Designing a Minibinder for Phytoene Synthase

The binder covers a mostly helical surface of phytoene synthase from Asticcacaulis, where stretches near the two ends of the target sequence bring leucines and phenylalanines together with a few charged residues. All structures and binding effects described here are predicted by computer, and none has been measured in a laboratory.

Target sequence: MSDDDVSVQNEDLILSSAFIDDPVKRADVRTLYAFFDTLREVPERITQPLMGEIRLRWWYEAVEEIMAGAPVRYHPLSAALEDMFGRYPLDGQMVLDLIEGQMVLLDKQPLSHKDALSLADRSEVLLARIAAQVLAPDADASALTEPMRYYALARLHAGQMIAPPTPLFDNLRHEAKAAFTRIPATLVPLAAHVALATDYARQAHNGPLKRRFKVFWAFLSGRL

Starting binder, 94 residues: MKLLIQVIPHYFNVMAEVEAIEDDDDDDDDDDDDDDLDDALDETADDSYDILAYLAAARYGTFDPEVLARKAQKLLPSYSRFLAALRRRRRRRR

Every change is made in the binder. Each candidate is built from and compared with the reference, the best design so far. The first reference is the starting binder, which has no reliably modelled position on the target.

1. Problem: What do F12→L and E22→R in helix 1, with R59→F in helix 2, do? Solution: Predicted affinity decreases, and the reference stays. Neither design settles convincingly on the target, so the comparison is uncertain and no contact explains it.

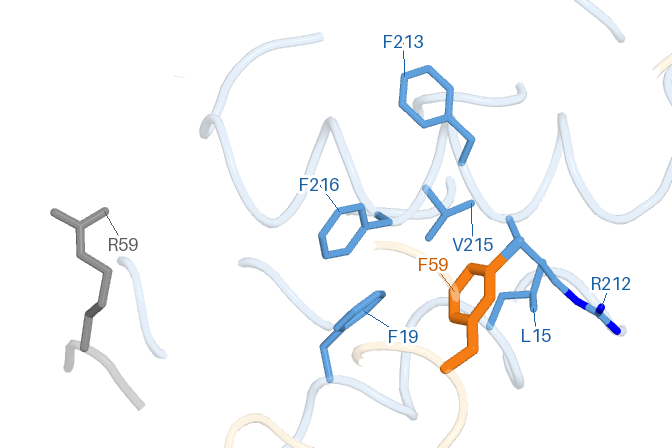
R59→F with target F19, R212 and F216; close-ups show old side chains in gray, new ones in orange and target residues in blue. The close-ups each come from a single predicted structure, whose polar contacts are dashed; only those that persist from model to model count as bonds in the text.

2. Problem: How do Y11→I and V18→A in helix 1 fare alongside L41→Q in helix 2? Solution: The candidate is predicted to bind more weakly and is dropped. Each change removes nonpolar surface, but with no dependable complex, none can be singled out.

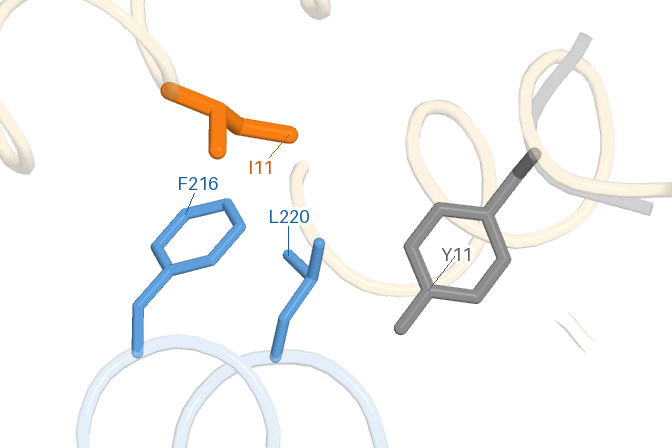
Y11→I with target F216 and L220.

3. Problem: What follows from F12→W in helix 1, plus D46→S and R59→L in helix 2? Solution: The set is predicted to be damaging and is discarded. A larger ring and the removal of two charges leave the binder's placement unresolved.

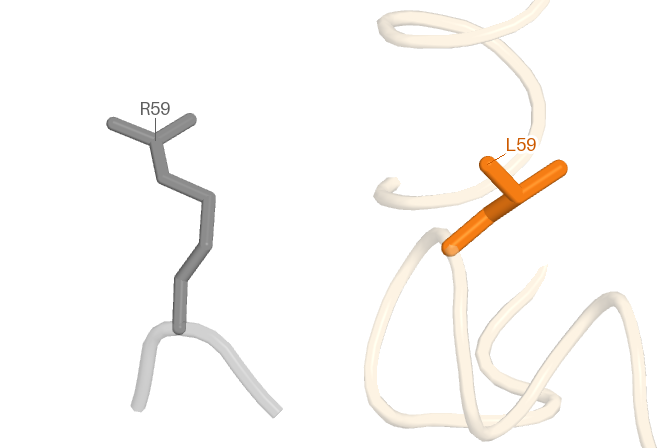
The binder around R59→L.

4. Problem: What about R59→M alone? Solution: Predicted affinity is lower, so arginine stays. Methionine keeps a long, flexible chain without the charge, but there is no trustworthy interface in which to judge that difference.

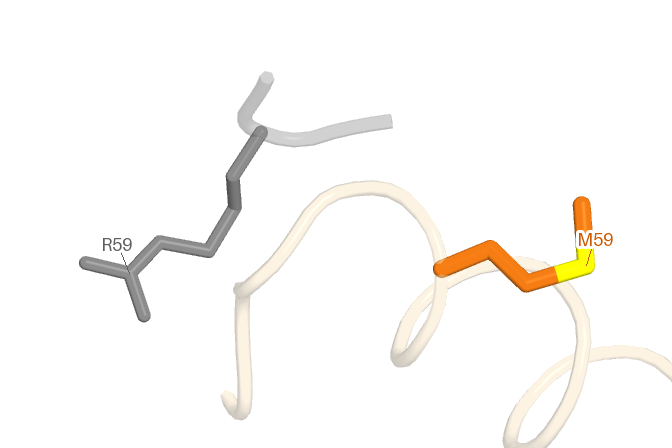
The binder around R59→M.

5. Problem: How does A45→E affect helix 2? Solution: Predicted affinity decreases, and alanine remains. A methyl group gives way to a longer, acidic side chain, with the binding arrangement still undefined.

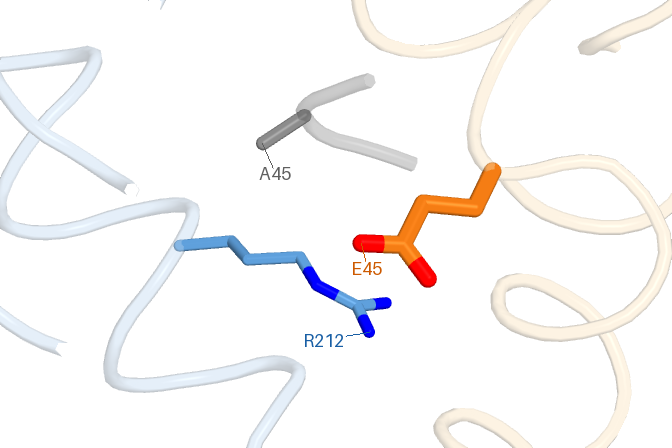
A45→E with target R212.

6. Problem: What happens when D46→E accompanies R59→L? Solution: This pair is predicted to bind more weakly and is set aside. Lengthening one acid and removing a positive charge yields no credible complex to explain why.

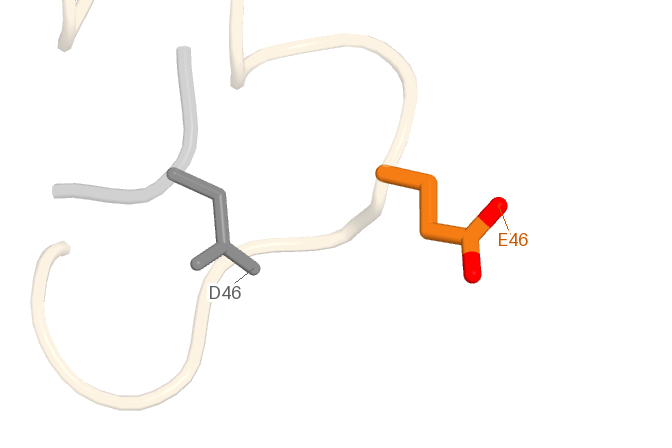
The binder around D46→E.

7. Problem: What is the effect of Y49→L in helix 2? Solution: The change is predicted to be damaging, so tyrosine is retained. Leucine lacks both ring and hydroxyl, though neither model is firm enough to show which matters.

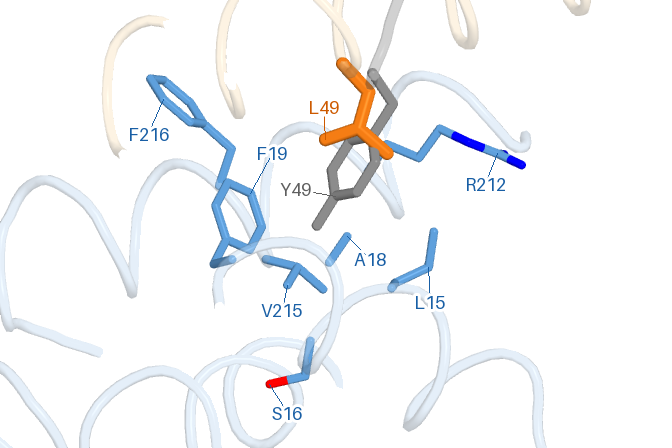
Y49→L with target L15, F19 and R212.

8. Problem: And M15→F in helix 1? Solution: Predicted affinity is lower, and the starting binder remains the reference. A rigid ring replaces a flexible chain, again without a clear placement to account for the result.

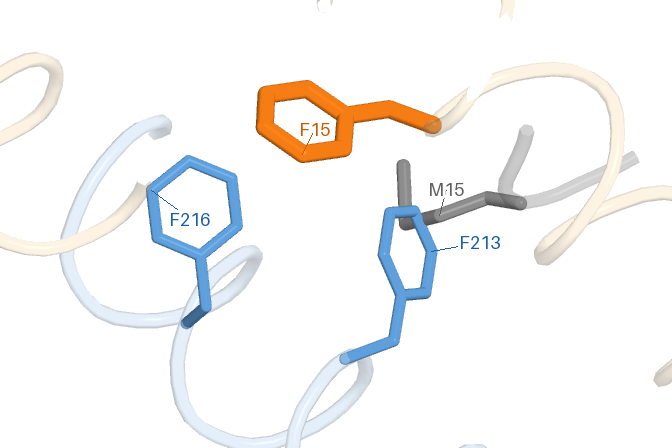
M15→F with target F213 and F216.

9. Problem: What comes of V14→L, D46→E and A84→P, one in each helix? Solution: Predicted affinity increases, and this candidate becomes the reference. A well-defined complex appears, in which binder L14 rests against target L209, binder E46 grazes target R212, and binder P84 has no lasting target contact. Leucine's extra reach may improve nonpolar packing, but the three effects cannot be separated.

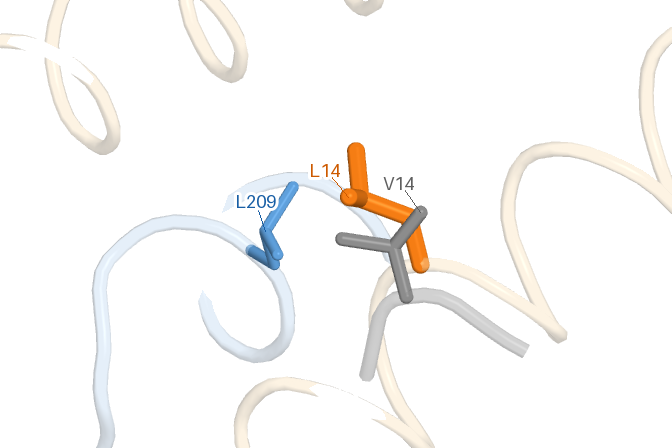
V14→L with target L209.

10. Problem: How does helix 2 respond to A45→E with A56→Y? Solution: The candidate is predicted to bind much more weakly and is discarded. In the reference, binder A45 lies against target L209 and R212, and binder A56 against target F19, F216 and F219. The defined complex disappears, perhaps because these close-fitting sites lack room for larger side chains.

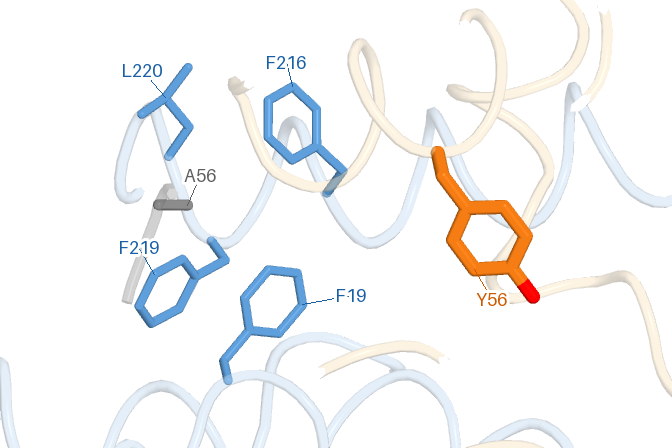
A56→Y with target F19, F216, F219 and L220.

11. Problem: What do Y11→H, M15→F and E19→L do together in helix 1? Solution: Predicted affinity decreases sharply, so the reference stands. There, binder Y11 hydrogen-bonds to the backbone of target L209 and touches L209 and F213. Binder M15 meets target L209, K210 and F213, while binder E19 forms a salt bridge with target K210. The candidate has no reliable placement, plausibly because it disturbs packing and polar bonds at once.

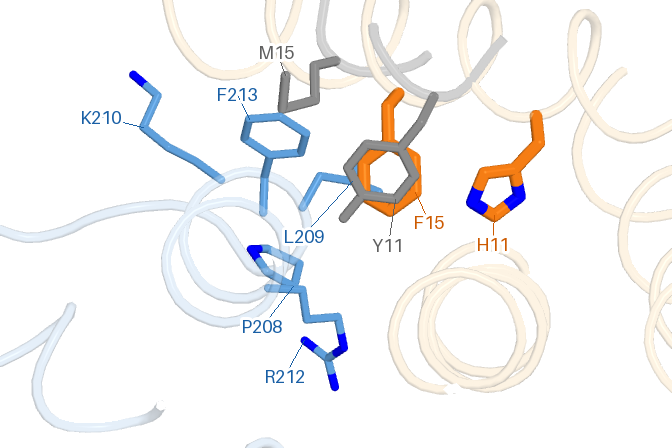
M15→F and Y11→H with target L209, K210 and F213.

12. Problem: What does A57→E do in helix 2? Solution: It is predicted to be severely damaging and is not kept. Binder A57 sits against target F19, whereas with glutamate no convincing complex forms. Pressing a larger, charged group onto that nonpolar ring is the likely cost.

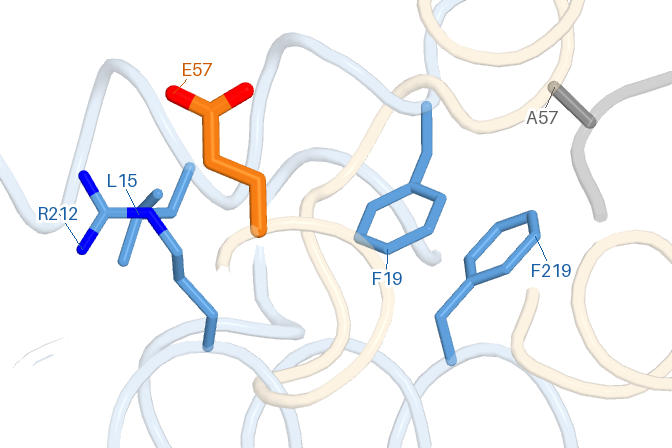
A57→E with target L15, F19, R212 and F219.

13. Problem: How does H10→F in helix 1 compare? Solution: It is predicted to be advantageous and joins the reference. Neither side chain holds a steady contact with the target, and the salt bridge from binder E19 to target K210 is lost. The contacts do not explain the gain.

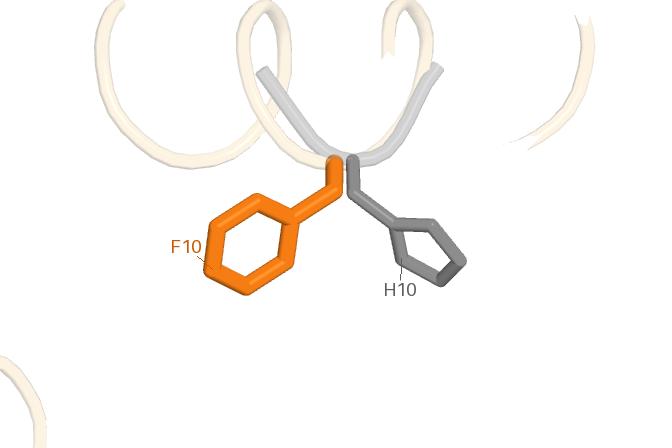
The binder around H10→F.

14. Problem: What results from F12→L in helix 1 with Y49→F in helix 2? Solution: Predicted affinity is far lower, and the pair is dropped. In the reference, binder F12 contacts target F213, while binder Y49 lies against target L15, F19 and R212 and hydrogen-bonds to the L15 backbone. The candidate's placement becomes uncertain. Losing a ring and a hydroxyl together may be too much in this particular sequence.

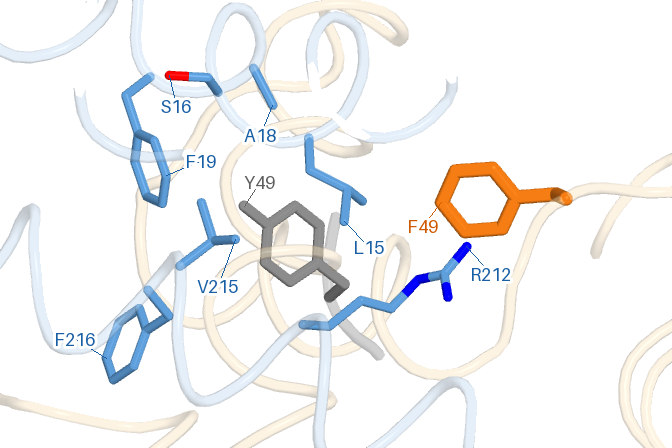
Y49→F with target L15, F19 and R212.

15. Problem: What about K2→L, Y49→W and L83→E, spread across the three helices? Solution: The candidate is predicted to bind far more weakly and is rejected, with no dependable complex left. Binder K2 and L83 have no persistent target contacts in the reference, so suspicion falls on tryptophan's bulk beside target L15, F19 and R212. Effects on the binder's own fold remain possible.

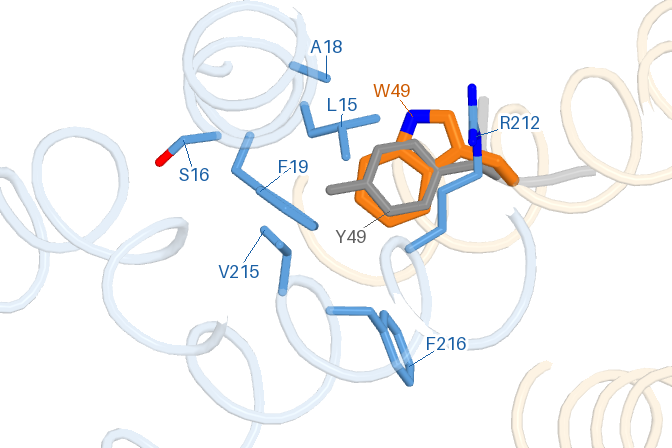
Y49→W with target L15, F19 and R212.

16. Problem: How does F12→L fare when paired with E19→D in helix 1? Solution: Predicted affinity is higher, and both changes enter the reference. Binder L12 keeps the contact that phenylalanine makes with target F213. Binder D19 forms a salt bridge with target K210, which E19 only brushes. The shorter acid may position its charge better, although neither change is isolated.

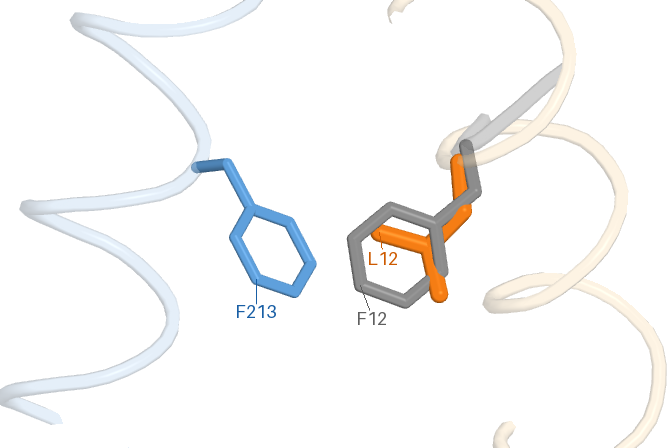
F12→L with target F213.

17. Problem: What do T44→V and Y49→F do in helix 2? Solution: The candidate is predicted to bind more tightly and becomes the reference. Binder position 44 has no steady target contact before or after. Binder F49 gives up the hydrogen bond but keeps target L15, F19 and R212 and adds A18, suggesting that ring packing can suffice. The L12 and F49 pairing from candidate 14 now accompanies D19 and V44, so its effect evidently depends on context.

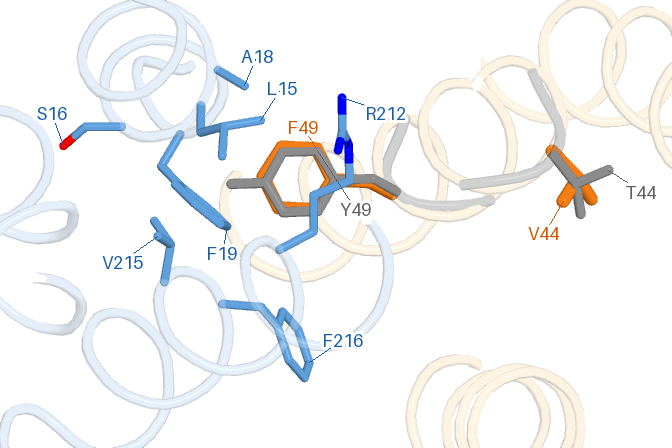
Y49→F and T44→V with target L15, A18, F19 and R212.

18. Problem: What follows from L41→Y with A45→D in helix 2? Solution: Predicted affinity decreases steeply, and the reference is unchanged. Binder L41 and A45 both nestle against target P208 and L209, with A45 also meeting R212. The candidate loses its defined position, perhaps because a bulky ring and an acid fit this snug patch poorly.

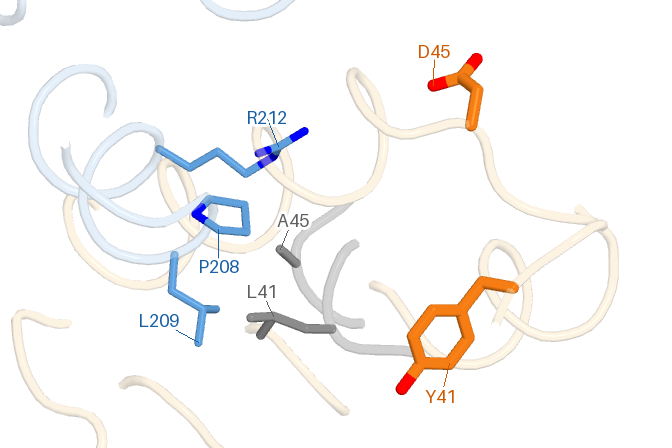
L41→Y and A45→D with target P208, L209 and R212.

The best design is candidate 17, which carries H10→F, F12→L, V14→L, E19→D, T44→V, D46→E, Y49→F and A84→P. It has a confidently modelled interface and is predicted to bind far more tightly than the starting binder.

Final sequence: MKLLIQVIPFYLNLMAEVDAIEDDDDDDDDDDDDDDLDDALDEVAEDSFDILAYLAAARYGTFDPEVLARKAQKLLPSYSRFLPALRRRRRRRR

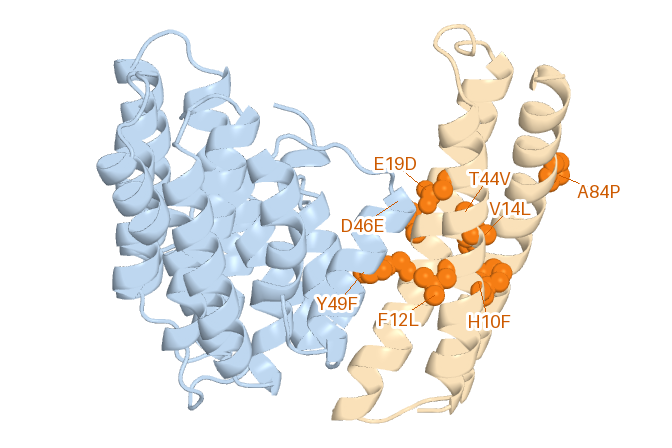
The final complex, with the target in pale blue, the binder in pale orange and side chains that differ from the start as orange spheres.

The predictions favor a largely nonpolar face built from two helices. On binder helix 1, L4 and I8 cover target F216, while Y11, L12, L14, M15 and V18 spread over target L209 and F213, with Y11 adding a backbone hydrogen bond. An acid at binder position 19 can pair with target K210, though that bridge comes and goes.

On binder helix 2, the predictions favor leucine at 41 against target P208 and L209, and a phenyl ring at 49 against target L15, A18, F19 and R212. Small alanines at binder positions 45, 53, 56 and 57 appear to let the helix lie close, while binder L52, R59 and Y60 meet target F216, L220 and F219, respectively. The models argue against charge at binder position 57 and, less directly, against acids at 45, bulky rings at 41 or 56, tryptophan at 49, and replacing binder Y11 or M15.